Engineer: The target is dihydroneopterin aldolase from Nocardioides: MSDELTIAGIEAFGHHGVFDFERREGQVFIIDLTLGLDTAPAAASDDLRDTVDYGSLVAKVKTAVETDPVDLIERLADRLANVALGDDRVEWARVTVHKPDAPIDATFRDVALTITRNKRTDS

The starting minibinder is: GRGMREEDLAELARILEEALRRRLTSEEVYIVLYEFQQANNIDPIAFAPYRRAFMREYRRRLEELERQ

Predicted complex (target, then binder):
């Protein structure tokens, strides 16, 4: 049973999308992360070395959105989950990618994709 | 982040006229709008309808200038 750390509303400007104008012009993306971890060691020690460095993680997420454009938000979300899973303490990651300026000819508030990835994928 | 306020609309109007004067590219305008939204702590999802409307008007106004 994992404790959860949530970092919500990470804003980054990126050029992901299938259309040439998206690649050229860019748009804002908003990222929510929830990390599954065990907080007991950090609670006992009160030591930063026993928990996830979420400041560093946010910086890595921001950079990953800002660079190396991809076509699909599914691929972006997967990339960001792998960034989060790079910390040994993280047992699983849930990532939401918001793309509120998605080029859809309709009235809407948001487009968002949520995925979950577990560290144990051995086969 | 917060919702939009009346003074934000006034500032967007000034941004539009400045962007037109400078003949900014659509990317440059999106970046200006992103920076405006962040500087004012505006919820980026709440801002999206205004950002989309701004870009429609900006493109329309640029096209108009090219006909002059």
């Amino acid at each position: 049973m994992s404790d959860e750390l949530t970092i919500a509303g990470i804003e980054a400007f990126g050029h992901h999308g299938v259309f040439d104008f998206e690649r050229r012009e860019g748009q804002v993306f908003i990222i929510d992360l929830t990390l599954g971890l065990d907080t007991a060691p950090a609670a006992a020690s009160d030591d930063l070395r026993d928990t996830v460095d979420y400041g560093s993680l946010v910086a890595k997420v921001k950079t990953a959105v800002e660079t190396d454009p991809v076509d699909l938000i599914e691929r972006l979300a997967d990339r960001l989950a792998n960034v989060a899973l790079g910390d040994d303490r993280v047992e699983w990651a849930r990532v939401t990618v918001h793309k509120p300026d998605a080029p859809i000819d309709a009235t809407f508030r948001d487009v968002a994709l949520t995925i979950t990835r577990n560290k144990r994928t051995d086969s | 982040g917060r919702g939009m306020r009346e003074e934000d609309l006034a500032e967007l109007a000034r941004i539009l006229e400045e962007a037109l004067r400078r003949r900014l590219t659509s990317e440059e305008v999106y970046i200006v709008l992103y920076e405006f939204q962040q500087a004012n702590n505006i919820d980026p999802i709440a801002f999206a309808p205004y950002r989309r409307a701004f870009m429609r008007e900006y493109r329309r106004r640029l096209e108009e200038l090219e006909r002059q």

Analyst: All structures and outcomes here are model predictions, untested by experiment.

Engineer: The first step is p.Tyr30Asp, in the binder's second helix, where tyrosine rests against target Phe13 and Glu25. What happens?

Analyst: It is far inferior by the score, with no reliable pose. Aspartate probably gives up cover over Phe13 while bringing negative charge near Glu25.

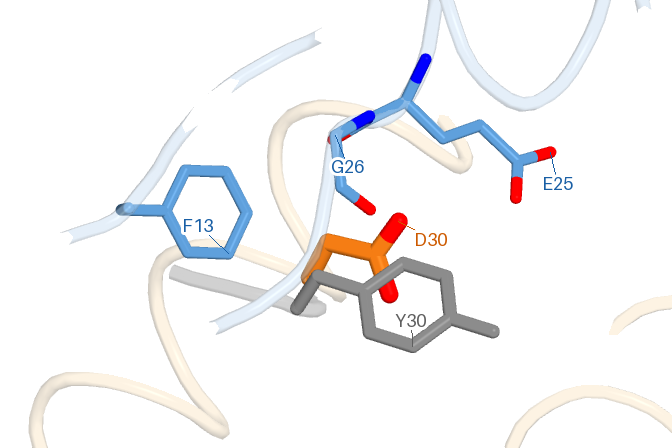
p.Tyr30Asp beside target Phe13 and Glu25, with the old side chain gray, the new orange and target residues blue. Throughout, dashed lines are the polar contacts of just the one model drawn; the text follows the consensus of the predictions, so the two can differ.

Engineer: What about p.Glu27Leu, p.Tyr34Asn and p.Gln38Arg? Glu27 hydrogen-bonds to target His15, Tyr34 meets Phe13, Val28 and the Glu11 backbone, and Gln38 grazes Glu11.

Analyst: By the score, the trio is much inferior. Its placement is uncertain, though losing both a hydrogen-bonding carboxylate and an aromatic ring could explain the drop.

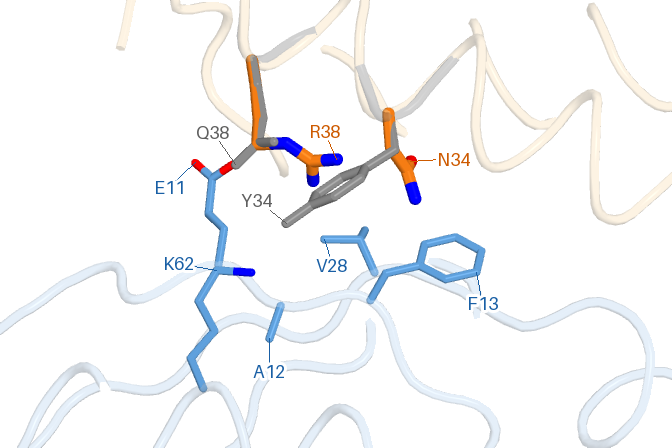
p.Tyr34Asn and p.Gln38Arg on the parent's pose, near target Glu11, Phe13 and Val28.

Engineer: Next come p.Tyr30His, p.Arg51Asn and p.Arg59His. Besides Tyr30, these replace third-helix arginines paired with target Asp101 and Glu25, respectively.

Analyst: The result is greatly inferior, without a dependable pose. Largely neutral replacements would forfeit those salt bridges, but no mutation is isolated.

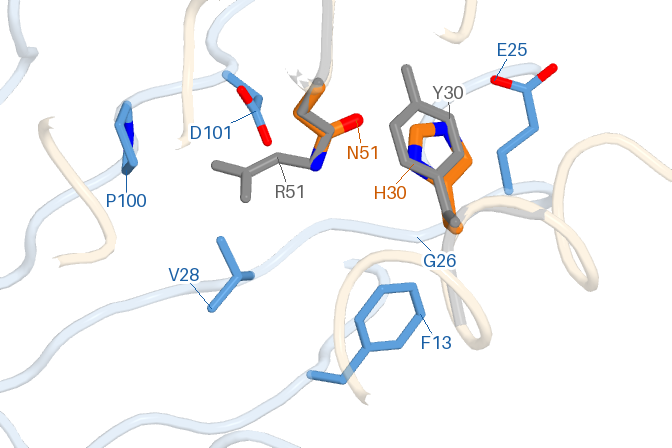
p.Tyr30His and p.Arg51Asn on the parent's pose, near target Phe13, Glu25 and Asp101.

Engineer: And p.Ser26His, p.Glu27Arg and p.Arg59Tyr? All three original residues contact target Glu25.

Analyst: This variant also falls far below the parent by the score. No convincing arrangement emerges; the combination may disrupt the polar pairings around His15 and Glu25.

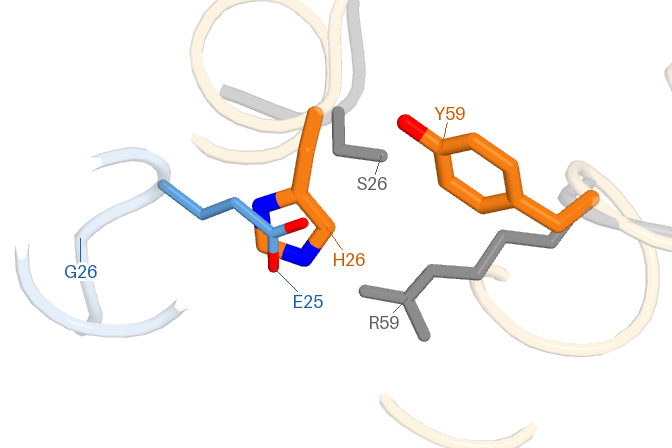
p.Ser26His and p.Arg59Tyr on the parent's pose, near target Glu25.

Engineer: Take p.Ser26Arg, p.Asp43Glu and p.Arg52Tyr. Ser26 touches target Glu25, loop residue Asp43 brushes Arg109, and Arg52 engages Asp101 and the backbones of Pro100 and Phe108.

Analyst: They are inferior by a wide margin, and the docking is unresolved. Tyrosine cannot reproduce arginine's charge and multiple hydrogen bonds, which is one possible cause.

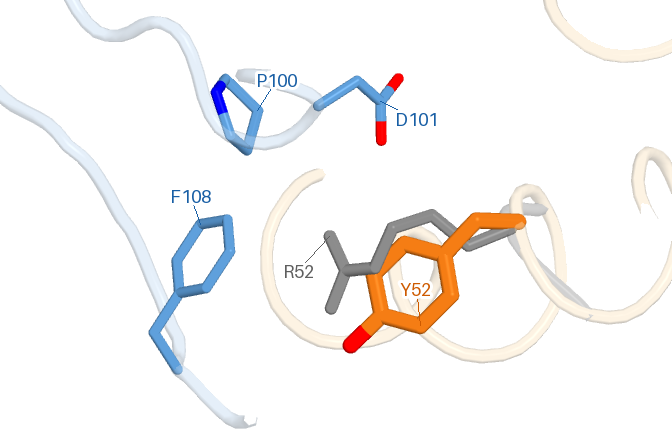
p.Arg52Tyr on the parent's pose, near target Pro100, Asp101 and Phe108.

Engineer: How do p.Glu27Ser, p.Ile31Val and p.Arg59Glu fare? The original residues meet target His15, Phe13 and Glu25, respectively.

Analyst: The score rates them inferior, with no trustworthy pose. Shorter side chains at 27 and 31 may fail to reach their partners.

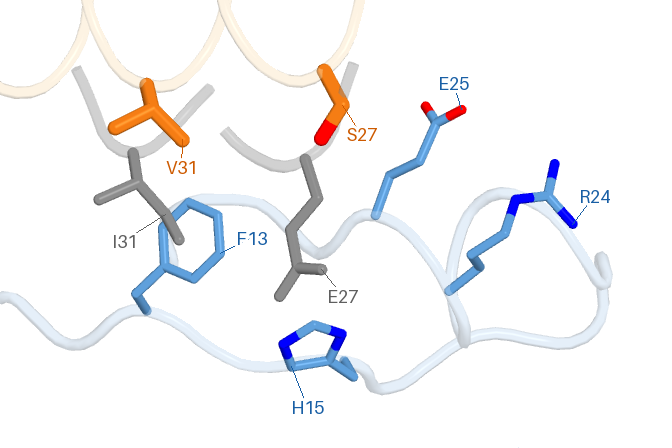
p.Glu27Ser and p.Ile31Val near target Phe13, His15 and Glu25.

Engineer: Now p.Tyr34Met, p.Gln37Leu and p.Ala48Gly. Tyr34 and Gln37 both hydrogen-bond to target Glu11, while Ala48 lies against Pro100.

Analyst: This set is inferior too. The pose is doubtful, but ring packing and hydrogen bonds would go, and glycine could loosen the third helix.

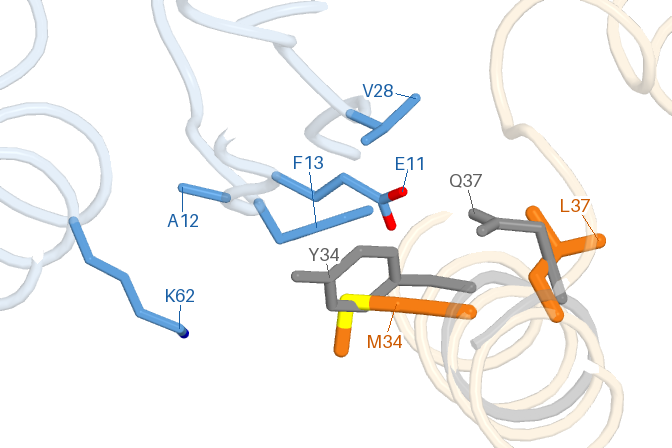
p.Tyr34Met and p.Gln37Leu on the parent's pose, near target Glu11, Phe13 and Val28.

Engineer: What of p.Ala10Val, p.Glu27Asp and p.Pro44Lys? First-helix Ala10 has no regular partner, Glu27 reaches target His15, and Pro44 sits against Glu11 and Ile30.

Analyst: They come out far inferior, with no settled placement. Aspartate may be too short, or lysine ill-suited to the start of the third helix.

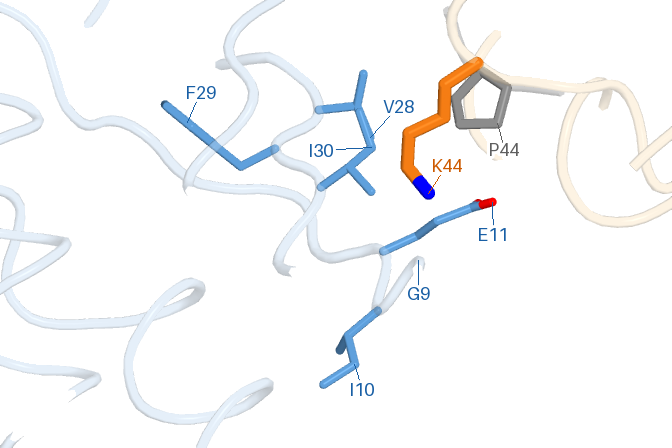
p.Pro44Lys on the parent's pose, near target Glu11, Val28 and Ile30.

Engineer: Consider p.Gln37Asn, p.Ile45Ser and p.Arg52Phe. Gln37 bonds to target Glu11, Ile45 nestles among His98, Pro100, Arg109 and Asp110, and Arg52 pairs with Asp101.

Analyst: By the score, they are markedly inferior. No pose is credible, plausibly because serine fills little of isoleucine's space and phenylalanine offers no side-chain hydrogen bonds.

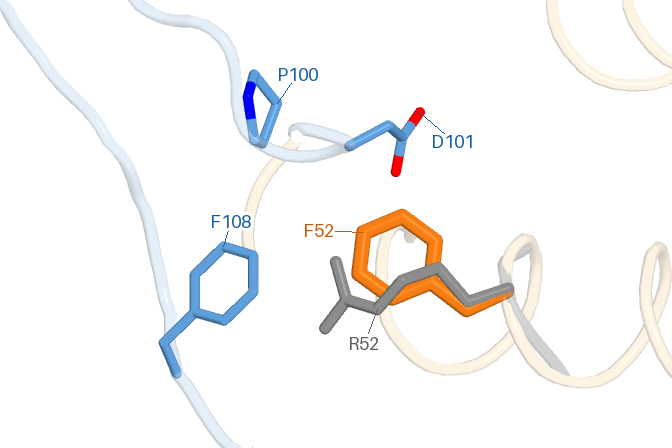
p.Arg52Phe on the parent's pose, near target Pro100, Asp101 and Phe108.

Engineer: Then p.Ile31Arg, p.Tyr34Phe and p.Gln37Asn? Ile31 and Tyr34 share target Phe13, and Tyr34 and Gln37 bond to Glu11.

Analyst: This combination is far superior by the score and becomes the parent. Arg31 still leans on Phe13, Phe34 covers Glu11, Ala12, Phe13 and Val28, and Asn37 has no lasting contact. A ring without the hydroxyl may sit better on these strands, though the credit cannot be divided.

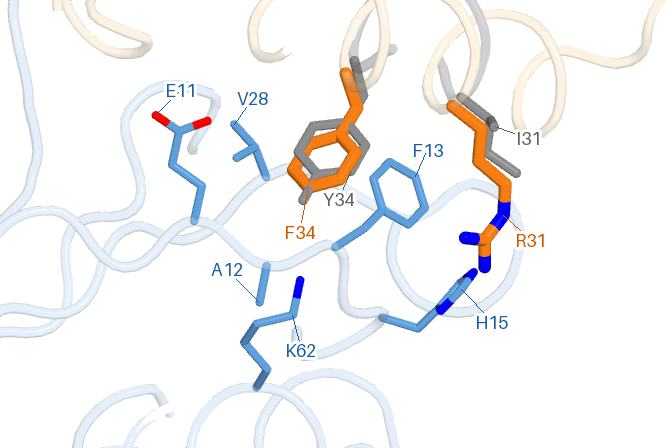
p.Tyr34Phe and p.Ile31Arg near target Glu11, Ala12, Phe13 and Val28.

Engineer: On that parent, what does p.Tyr30Arg do? The tyrosine still touches target Phe13 and Glu25.

Analyst: It is superior and carries forward. Arginine keeps both contacts and adds a salt bridge to Glu25. Length combined with positive charge seems to suit this spot, consistent with aspartate's earlier decline.

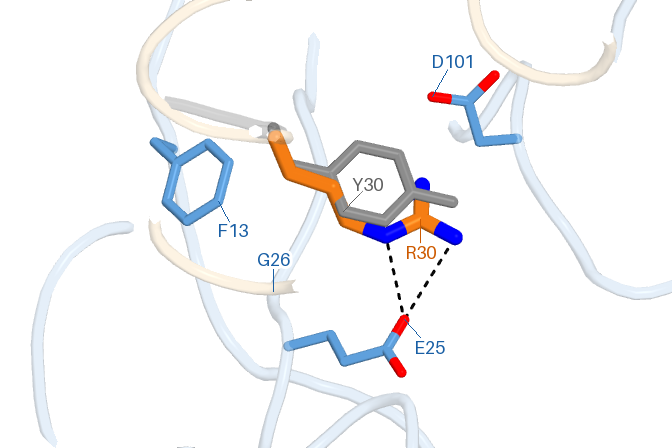
p.Tyr30Arg near target Phe13 and Glu25.

Engineer: And p.Leu9Pro, at a first-helix residue with no consistent target contact?

Analyst: The score is essentially unchanged, so the parent stays. Pro9 also lacks a partner, although binder Ile45 gains contact with target Ile30. Distance from the interface may explain why a helix breaker is tolerated.

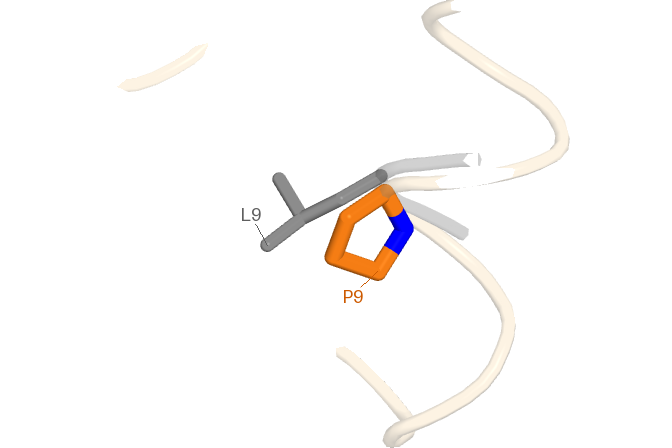
p.Leu9Pro, with no target residue close enough to draw.

Engineer: What about p.Pro44Lys alone, replacing the proline against target Glu11 and Ile30?

Analyst: It proves far inferior. Lysine keeps those contacts, reaches Val28 and forms a salt bridge with Glu11. Binder Gln38 and Arg52 gain hydrogen bonds, while Asp43 loses a salt bridge the parent makes to target Arg109. The added contacts don't explain the drop; proline's rigidity at the helix start may matter more.

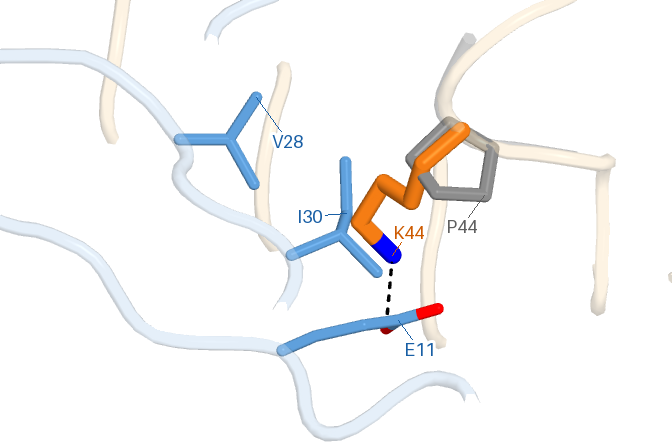
p.Pro44Lys near target Glu11, Val28 and Ile30.

Engineer: Next are p.Arg31Val, p.Gln38Lys and p.Arg51Pro. Arg31 touches target Phe13, Gln38 skims Glu11, and Arg51 pairs with Asp101.

Analyst: Together they are much inferior by the score. Val31 and Lys38 keep similar contacts, but Pro51 hardly reaches Asp101. Binder Asp43 loses target Arg109, and Ile45 loses His98. Proline may distort the third helix as well as removing a salt bridge.

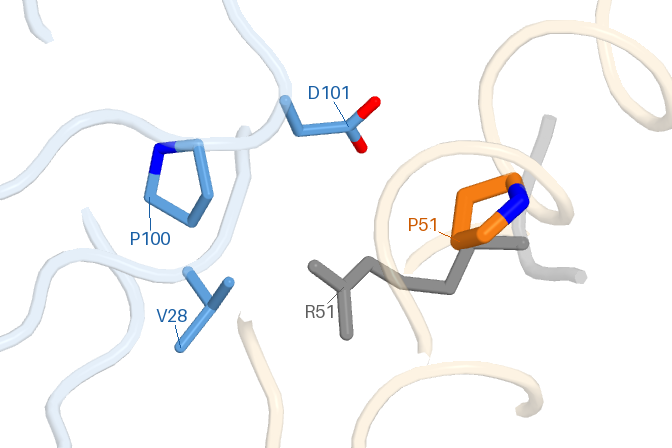
p.Arg51Pro near target Val28, Pro100 and Asp101.

Engineer: How about p.Arg59Glu alone? In this parent, the arginine only grazes target Glu25.

Analyst: The two designs score about level, and arginine stays. Glu59 puts a like charge near Glu25, apparently at little cost, perhaps because this contact is peripheral.

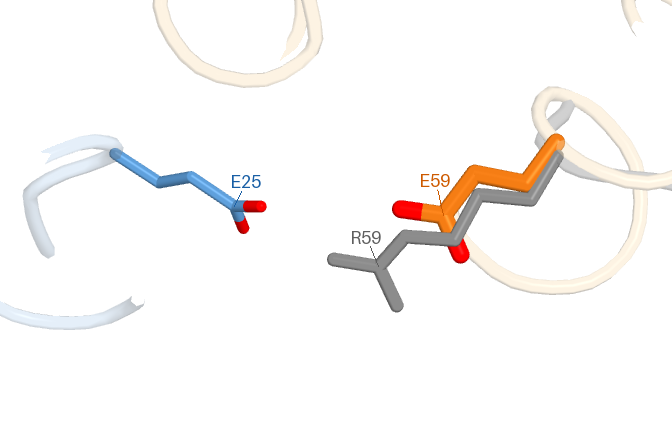
p.Arg59Glu near target Glu25.

Engineer: And p.Asp43Gln, at the loop aspartate paired with target Arg109?

Analyst: That is far inferior, with no reliable pose. Glutamine removes the charge, but aspartate may also cap the third helix, a job that longer side chains do poorly.

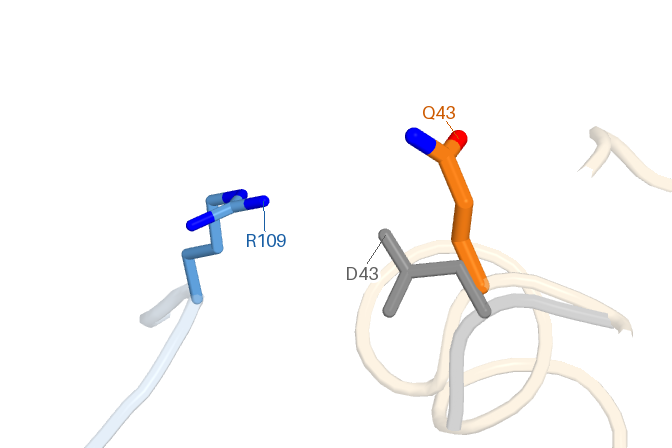
p.Asp43Gln on the parent's pose, near target Arg109.

Engineer: What follows from p.Asn37Gln, p.Asn41Gly and p.Ala46Lys? Asn37 just brushes target Glu11, while loop Asn41 and third-helix Ala46 have no steady partners.

Analyst: The set is superior by the score and is kept. Restored Gln37 hydrogen-bonds to Glu11, as does Gln38, while Gly41 and Lys46 make no lasting contact. Glutamine's reach may help, though it isn't isolated. Asp43 loses its bridge to Arg109, suggesting that pairing is dispensable.

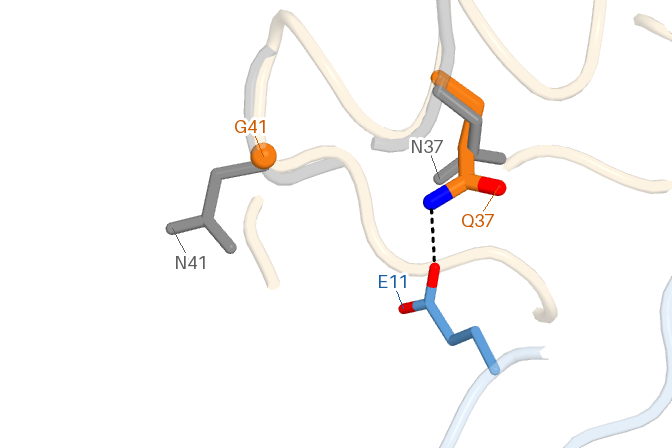
p.Asn37Gln and p.Asn41Gly near target Glu11.

Engineer: Which design is best overall?

Analyst: This one, which has a confidently predicted interface and is far superior to the start by the score. It carries p.Tyr30Arg, p.Ile31Arg, p.Tyr34Phe, p.Asn41Gly and p.Ala46Lys: GRGMREEDLAELARILEEALRRRLTSEEVRRVLFEFQQANGIDPIKFAPYRRAFMREYRRRLEELERQ

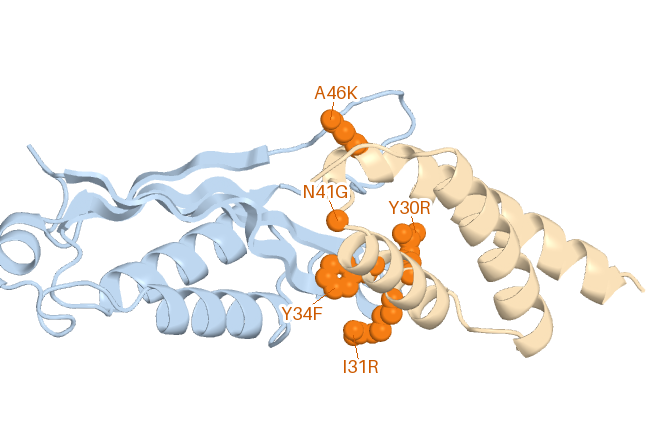
The final complex, with the target pale blue, the binder pale orange and side chains differing from the start as orange spheres.

Engineer: What does this target want from a binder?

Analyst: The predictions favor covering target Phe13 with an aromatic ring at binder position 34 and long side chains at 30 and 31, with positive charge at 30 for Glu25. Binder Glu27 supplies a hydrogen bond to target His15, and glutamines at 37 and 38 bond to Glu11.

On the third helix, they favor rigid Pro44 after Asp43, hydrophobic Ile45 and small Ala48 against target Pro100, and arginines at 51 and 52 for Asp101. Support for Glu27, Ile45, Ala48 and those arginines comes only from contacts and grouped mutations. Positions 9 and 59 appear more tolerant.

The predictions disfavor aspartate at 30, glutamine at 43, lysine at 44 even with its extra salt bridge, and probably proline in the middle of the third helix.